A site made of a β-strand edge, neighbouring helices and loops poses a mixed chemical problem. Backbone groups need hydrogen-bond partners, nonpolar side chains need cover, and any polar group that gets buried needs compensation for the water it loses. The target presenting this site is a universal stress protein from Halobacteria.

Target sequence: MYTDVLLATDGSRTAREAMDHAIALATAHDATLHAVYVVETRTAYDNAIVDPETVRENLRREGEAATEAVRSAAGTGLEVVTDVRTGIPHEELLAYVAAEGIDLVVMGSTGRSTMKAVLLGSTASAVVEGAEVPVVLVGDATESEDAGTDAEAEPSGDDDASRPL

Starting minibinder, 75 residues: SPLRLRVIYSPWGLGIEVFTENPMDLVLAVPRLLRRLRKIPVSGEIVIFVEVDVKSEADIQRAVEEIVRRFEERR

This is the structural model for those sequences.
Amino acid sequence: MYTDVLLATDGSRTAREAMDHAIALATAHDATLHAVYVVETRTAYDNAIVDPETVRENLRREGEAATEAVRSAAGTGLEVVTDVRTGIPHEELLAYVAAEGIDLVVMGSTGRSTMKAVLLGSTASAVVEGAEVPVVLVGDATESEDAGTDAEAEPSGDDDASRPL
Amino acid sequence: SPLRLRVIYSPWGLGIEVFTENPMDLVLAVPRLLRRLRKIPVSGEIVIFVEVDVKSEADIQRAVEEIVRRFEERR
């Protein structure tokens, strides 16, 4: 029985599907849905025309629109809290989990293949590792045709790929 | 139809990745699975694919037992 569900709306290619699933879960449990968007503090502005403050403000507006879209989709029957944070995504999300008493996290899995340890985006991976509450990852229903076979990572399957020439 | 999902045991934690367009499949199955599955540290990653019938609590329990058996065979 969940009382506070976090939807992370950044770092996911399947953000709409993750949103729909989070709304359904929160509604079924009569939980508060927390829609959180993190503006990454190191978001590059690599076009030389726009100053950094304008870039950050545009991203903040994007976050406000994304979290408001969650509230609109949830309708009036679900309590929705929205928050736009600035920082490192997994750090801000985990801090939110602890501060607000979140008991379930929902987020997209970034759309990488569903095989092995490289299957999760860096934000999703860090949240799964750091959260003391369950994490539900929403994958693309059309991407996984690899059914019926379990996958294993090698115990030390990482070669020293960090320094190939 | 059965819910397709992957249970992910990694050095980083435990996650459940779901592949469905129908959120009600997730609502019925995933919370029940999560309550029964435990984090178990692994040195690599173990991924277990299951299909779960979302209509029966007995099927959820069987899915958990199958996930645990497959994990034990691979650890």
């Amino acid at each position: 029985m969940y009382t506070d569900v976090l939807l992370a709306t950044d770092g996911s290619r399947t953000a709409r599907e993750a949103m729909d699933h989070a709304i359904a879960l929160a509604t079924a449990h009569d939980a508060t849905l927390h829609a959180v968007y993190v503006v990454e503090t190191r978001t590059a502005y690599d076009n030389a025309i726009v100053d950094p403050e304008t870039v950050r403000e545009n991203l903040r507006r994007e976050g406000e629109a994304a979290t408001e879209a969650v509230r609109s989709a949830a309708g009036t029957g679900l309590e929705v809290v929205t928050d736009v944070r600035t920082g490192i995504p997994h750090e801000e999300l985990l801090a939110y989990v602890a501060a607000e008493g979140i008991d379930l996290v929902v987020m997209g899995s970034t759309g990488r293949s569903t095989m092995k340890a490289v299957l999760l985006g860096s934000t999703a991976s860090a949240v799964v590792e750091g959260a003391e509450v369950p994490v539900v990852l929403v994958g693309d229903a059309t991407e996984s045709e690899d059914a019926g076979t379990d996958a294993e990572a090698e115990p030390s399957g990482d070669d020293d790929a960090s320094r190939p020439l | 139809s059965p819910l397709r999902l992957r249970v992910i045991y990694s050095p980083w934690g435990l996650g459940i990745e779901v592949f469905t367009e129908n959120p009600m499949d997730l609502v019925l199955a995933v919370p029940r699975l999560l309550r029964r599955l435990r984090k178990i540290p692994v040195s690599g990653e173990i991924v277990i694919f299951v299909e779960v019938d979302v209509k029966s609590e007995a099927d959820i329990q069987r899915a958990v037992e199958e996930i645990v058996r497959r994990f034990e065979e691979r650890r």

All structures and binding outcomes here come from prediction, and none from measurement.

At the start, the binder's second strand pairs with the target, Ile16 and Val18 making backbone hydrogen bonds to target Val135, Leu137 and Gly139. The binder's first helix lies across target His21, Ala24, Leu25 and Pro134. Each mutant is built on the running best, initially this design.

The first mutant has arginine in place of Glu45 and asparagine in place of Arg74. What the pair does, basically, is leave predicted binding as it was. Neither the loop glutamate nor the second-helix arginine has a lasting contact beforehand. Arg45 forms a salt bridge with target Glu129, but the binder shifts and its Leu26 leaves target Leu25, so gain and loss may cancel. Neither mutation is kept.

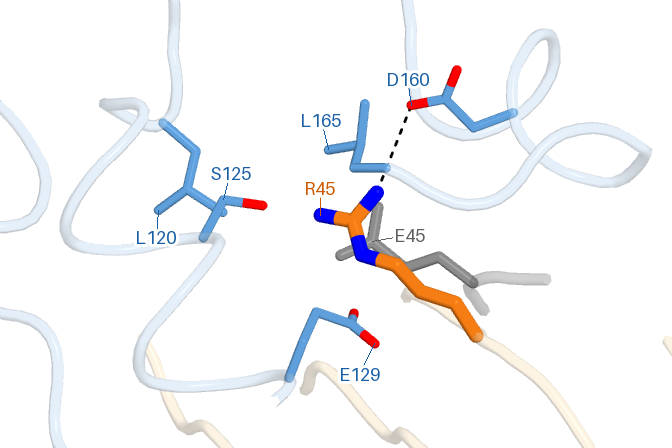
Arginine (orange) in place of Glu45 (gray), with target residues including Ser125 and Glu129 (blue) and the old binder laid onto the new pose. The close-ups each come from a single predicted structure, whose polar contacts are dashed; the discussion ignores those that don't recur across predictions.

Judged against the running best, valine in place of Glu17 with phenylalanine in place of Arg70 confers diminished predicted binding. Glu17, on the pairing strand, hydrogen-bonds to target Ser109 and rests against target Leu137, whereas Arg70 in the second helix has no regular partner. The mutant cannot be placed reliably. Valine's inability to make that hydrogen bond is a plausible cause, though the two mutations are not separated.

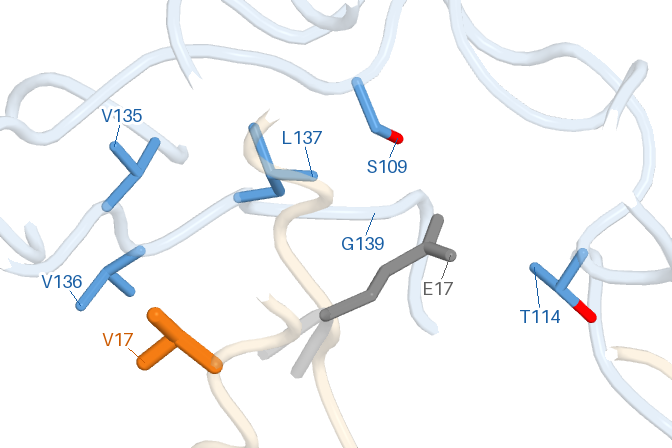
Valine in place of Glu17, laid onto the earlier pose, with target Ser109 and Leu137.

For lysine in place of Arg4, the predicted binding outlook is negative. Arg4, on the first strand, hydrogen-bonds to target Ser144, and with lysine no convincing complex emerges. The charge is unchanged, which suggests that arginine's reach or its several hydrogen-bond donors matter.

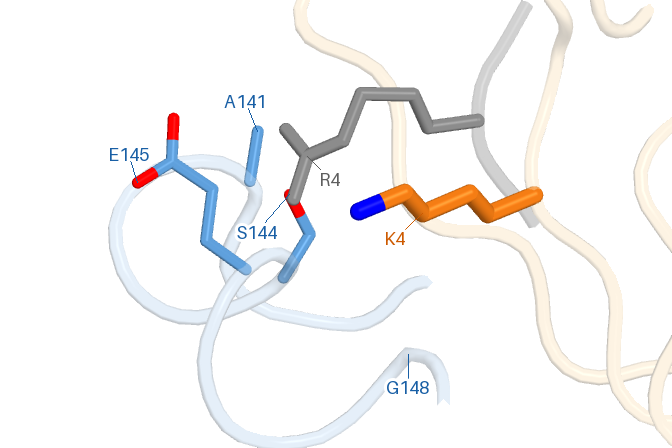
Lysine in place of Arg4, with target Ser144 and Glu145.

The mutant with arginine in place of Gly44 is predicted to associate far more readily than the running best. The loop glycine holds nothing on the target, while arginine reaches Glu152 in the target's acidic tail and forms a salt bridge. Charge complementarity probably contributes. This mutant becomes the running best.

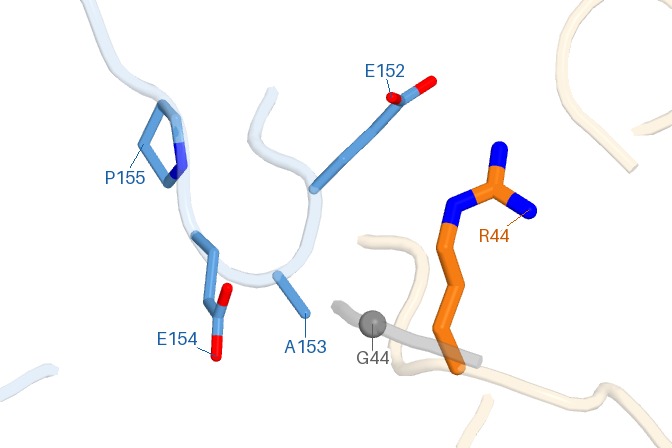
Arginine in place of Gly44, with target Glu152 and Glu154.

Swapped into the running best, lysine in place of Ile46 severely impairs modelled binding. Ile46, on the third strand, only grazes target Ala151, and lysine finds no stable partner. Binder Arg4 also loses its packing against target Ser144, and binder Phe49 leaves target Ala147 and Gly148. The β-branched isoleucine may support the binder's own sheet in a way that a charged side chain cannot.

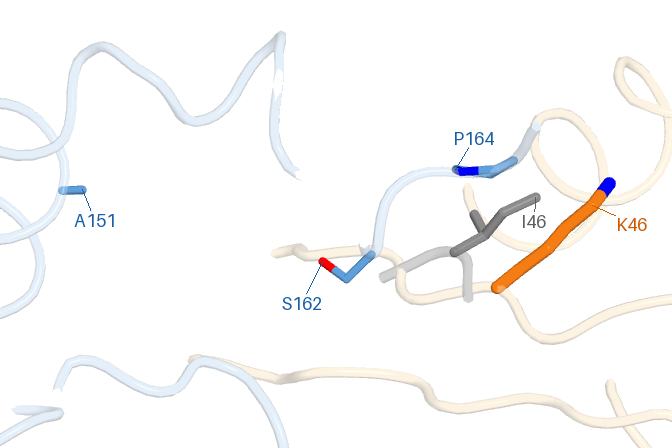
Lysine in place of Ile46, with target Ala151, Ser162 and Pro164.

Binding is computed for valine in place of Leu34, which helps greatly. Both side chains sit in the first helix against target Pro134. With valine the binder resettles, bringing its Val30 onto target Val136 while giving up some contacts, including that of its Val18 with target Val138. The shorter side chain may let the helix fit this nonpolar patch more closely. Val34 joins Arg44 in the running best.

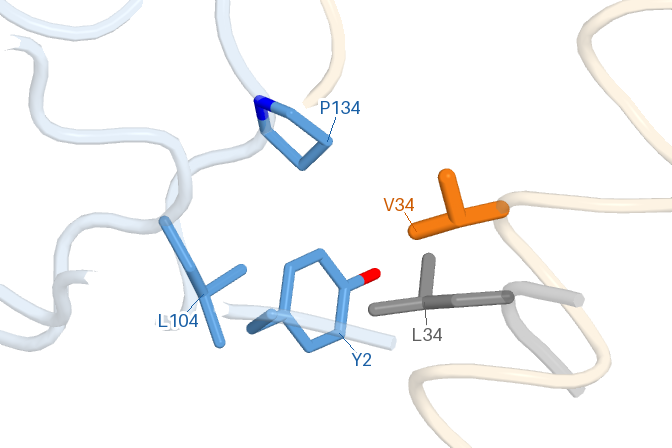
Valine in place of Leu34, with target Tyr2, Leu104 and Pro134.

The next mutant has leucine in place of Val34 and phenylalanine in place of Arg70. What this does is sharply reduce predicted binding. Leucine still meets target Pro134, but the pose moves and binder Leu26 and Val30 both leave target Val136, despite new contacts elsewhere. Position 70 stays unengaged. This mirrors the single mutation at 34 and points to leucine, although phenylalanine may add to the cost.

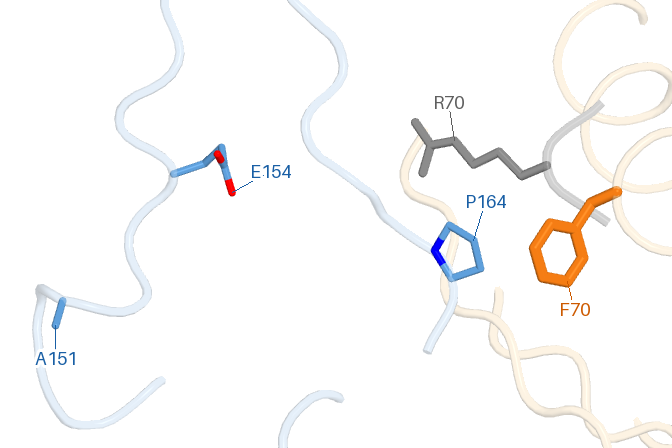
Phenylalanine in place of Arg70, with target Ala151, Glu154 and Pro164.

Against the running best, tryptophan in place of both Val18 and Leu26 confers much weaker computed binding. Val18 belongs to the strand pairing, and Leu26 fits among target His21, Leu25 and Val136. No dependable pose is found for the mutant. Two indole rings probably overfill the space between binder and target, but their shares of the loss are unknown.

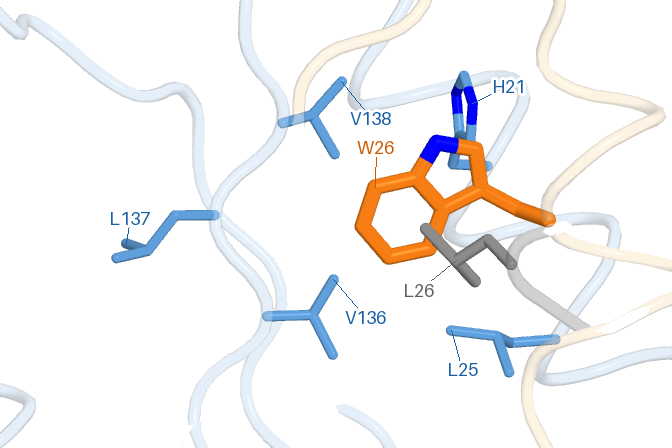
Tryptophan in place of Leu26, laid onto the earlier pose, with target His21, Leu25 and Val136.

With isoleucine in place of Val18 and glycine in place of Arg44, the modelled binding outlook is strongly negative. The binder, previously paired through Val18 with target Leu137 and Gly139, has no trustworthy placement. Arg44 no longer holds a persistent salt bridge in the running best, so losing that bond is not the explanation. Crowding at 18, a looser loop or weaker long-range attraction could each contribute.

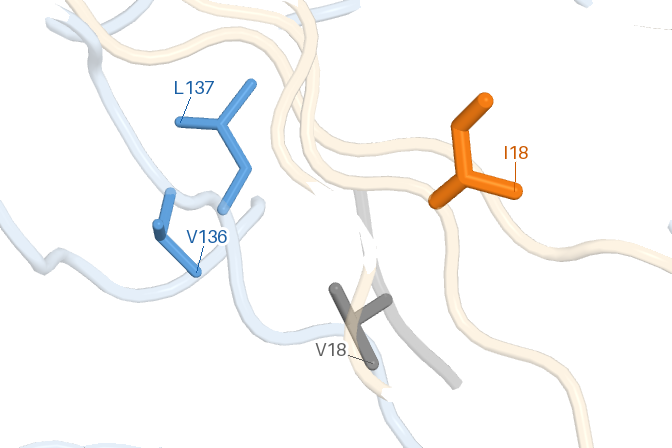
Isoleucine in place of Val18, laid onto the earlier pose, with target Val136 and Leu137.

A mutant with threonine in place of Leu26 and glutamine in place of Arg70 is expected to associate more readily than the running best. Threonine gives up leucine's contact with target Val136, stays against target His21 and Leu25, and adds a hydrogen bond to the histidine. As the pose adjusts, binder Arg4 meets target Ser113, and binder Arg6 engages target Val118 and the Met115 backbone. Position 70 remains unpartnered, so a hydroxyl suited to the imidazole is the likelier cause, though it is not tested alone. Both mutations are carried forward.

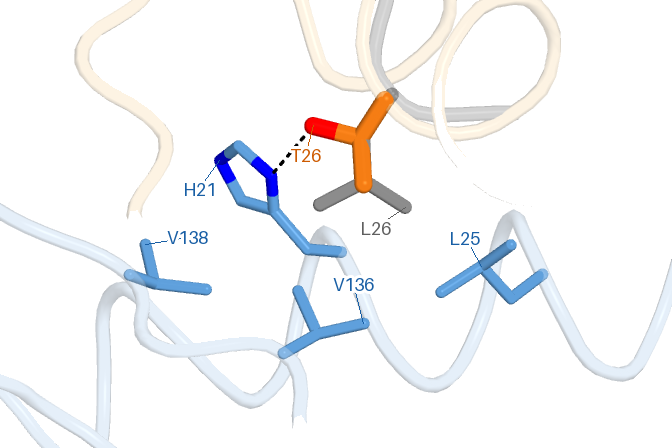
Threonine in place of Leu26, with target His21, Leu25 and Val136.

Introduced into this running best, histidine in place of Arg6 hardly alters predicted binding. The first-strand arginine hydrogen-bonds to the backbone of target Arg112 and Met115 and lies against target Val118. Histidine keeps only the Val118 contact, which suggests that those loop hydrogen bonds bring little net benefit. Arg6 stays.

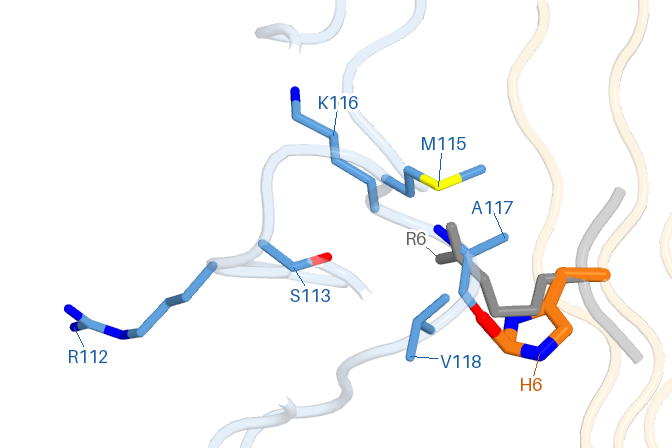
Histidine in place of Arg6, with target Arg112, Met115 and Val118.

Binding is modelled for serine in place of Arg6 with tryptophan in place of Val18, which hurts badly. Serine touches target Val118 but lacks arginine's hydrogen bonds, while tryptophan preserves the backbone pairing. Among other rearrangements, binder Val27 leaves target Leu25. Since histidine at 6 sheds the same bonds harmlessly, bulk at 18 is the stronger suspect, but serine's small size may also count.

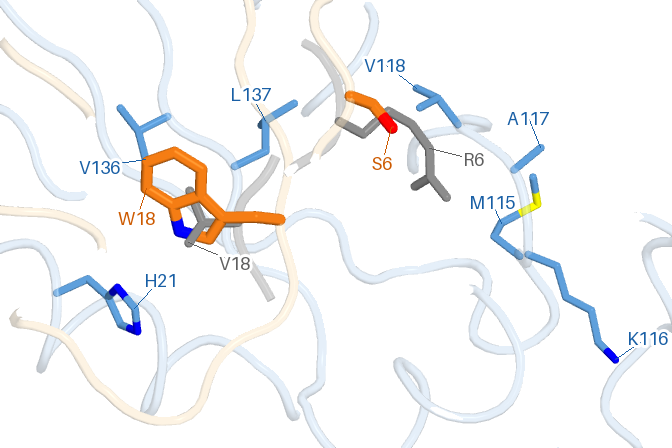
Tryptophan in place of Val18 and serine in place of Arg6, with target His21, Val118, Val136 and Leu137.

What tryptophan in place of Phe19 does is leave expected binding about where it was. On the pairing strand, phenylalanine lies against target Gly111, Arg112, Ser113 and Gly139. Tryptophan retains all but Gly111, and binder Arg6 loses its bond to target Met115. These loops seem to accept either aromatic ring, and Phe19 is retained.

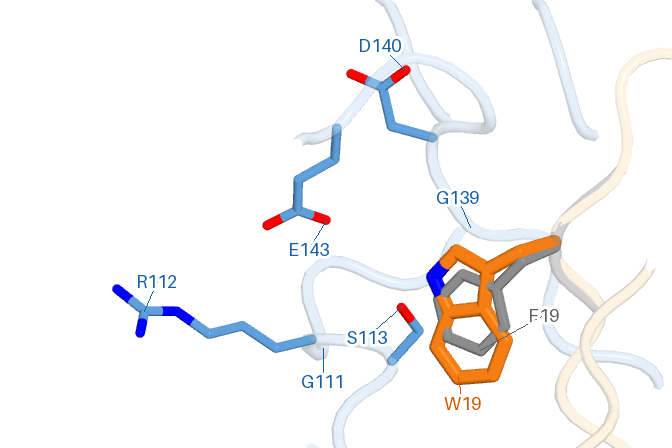
Tryptophan in place of Phe19, with target Gly111, Arg112, Ser113 and Gly139.

Judged against the running best, glutamate in place of Phe49 confers no clear change in predicted binding. The third-strand phenylalanine touches target Ser113, whereas glutamate has no settled contact, and a few first-strand contacts with the same target loop also lapse. This edge of the interface appears to contribute little. The mutation is not kept.

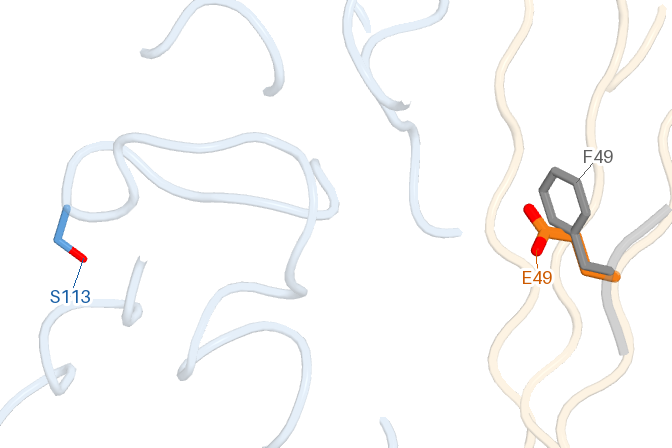
Glutamate in place of Phe49, with target Ser113.

For proline in place of Gly13, the computed binding outlook is negative. Glycine, at the start of the pairing strand, just brushes target Val128. Proline presses against target Val128 and Glu129, and binder Trp12 gains target Val133 and Pro134, but binder Arg4 and Arg6 lose loop contacts. Similar losses are tolerated in other mutants, so proline's restricted backbone may be the real cost.

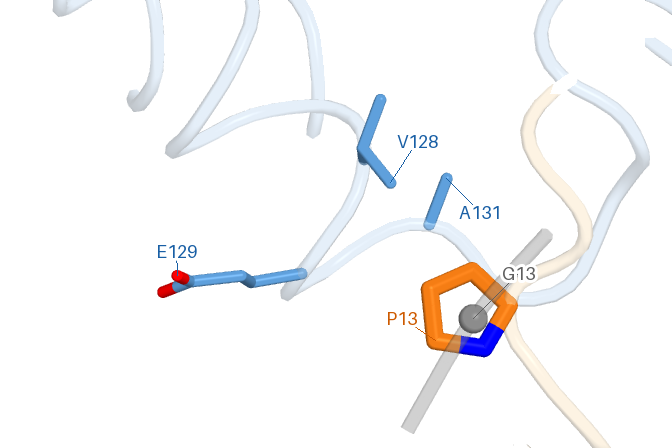
Proline in place of Gly13, with target Val128, Glu129 and Ala131.

The mutant with tryptophan in place of Leu14 and leucine in place of Gly15 is predicted to associate less readily than the running best. Trp14 leans on target Pro134 but lacks the backbone hydrogen bond that Leu14 makes to target Val135. Leu15 contacts target Val128, Val135 and Leu137, which glycine only skims. The pose shifts, suggesting that added bulk at one or both positions pries open this end of the pairing.

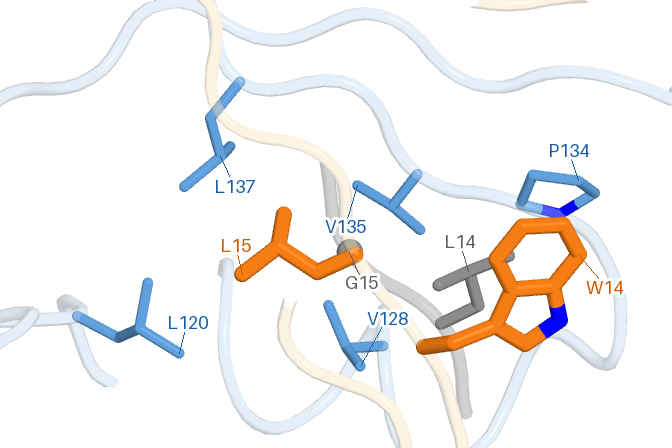
Tryptophan in place of Leu14 and leucine in place of Gly15, with target Val128, Pro134, Val135 and Leu137.

Swapped in together, valine in place of Ile16 and glutamate in place of Phe49 do not appreciably alter modelled binding. Valine keeps isoleucine's backbone hydrogen bonds to target Val135 and Leu137, as suits another β-branched residue. Glutamate again forfeits the contact with target Ser113. Neither mutation is adopted.

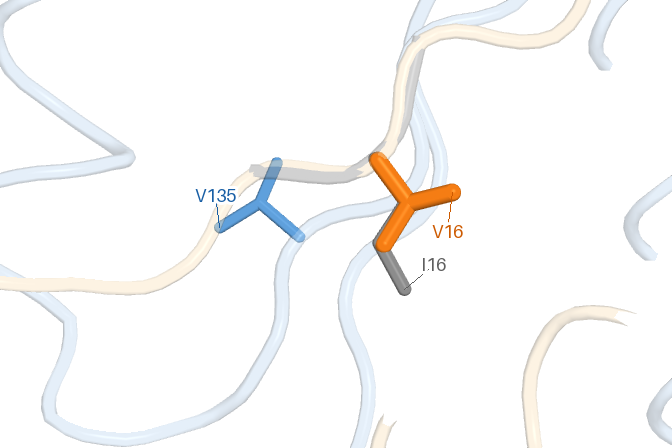
Valine in place of Ile16, with target Val135 and the old binder laid onto the new pose.

The best design overall carries threonine in place of Leu26, valine in place of Leu34, arginine in place of Gly44 and glutamine in place of Arg70. It is predicted to bind far better than the start, and its interface is modelled with confidence.

Final sequence: SPLRLRVIYSPWGLGIEVFTENPMDTVLAVPRLVRRLRKIPVSREIVIFVEVDVKSEADIQRAVEEIVRQFEERR

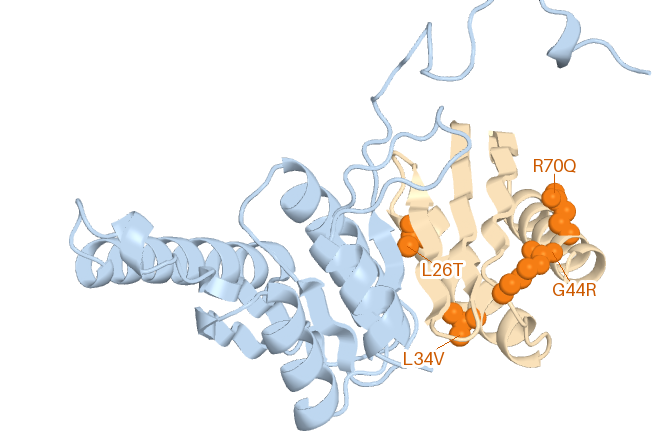
The whole final complex, with the target pale blue, the binder pale orange and the side chains that differ from the start as orange spheres.

The predictions favor a binder whose positions 14, 16 and 18 pair backbone to backbone with target Val135, Leu137 and Gly139. Along that strand, they support keeping Gly13, Leu14, Gly15 and Val18, with isoleucine or valine at 16, glutamate at 17 for target Ser109, and an aromatic ring at 19. On the first helix they favor compact side chains: valine at 34 against target Pro134, valine at 30 against target Val136, and probably threonine at 26 for target His21. Arginine is preferred to lysine at binder position 4 and to glycine at 44, though their contacts vary with the pose, while 6 tolerates histidine and 49 glutamate.

The predictions argue against leucine at 34, lysine at 46 and proline at 13. On the less certain evidence of paired mutations, they also argue against valine at 17 and added bulk at 14, 15, 18 and 26, where the binder's strand and helix lie close against the target.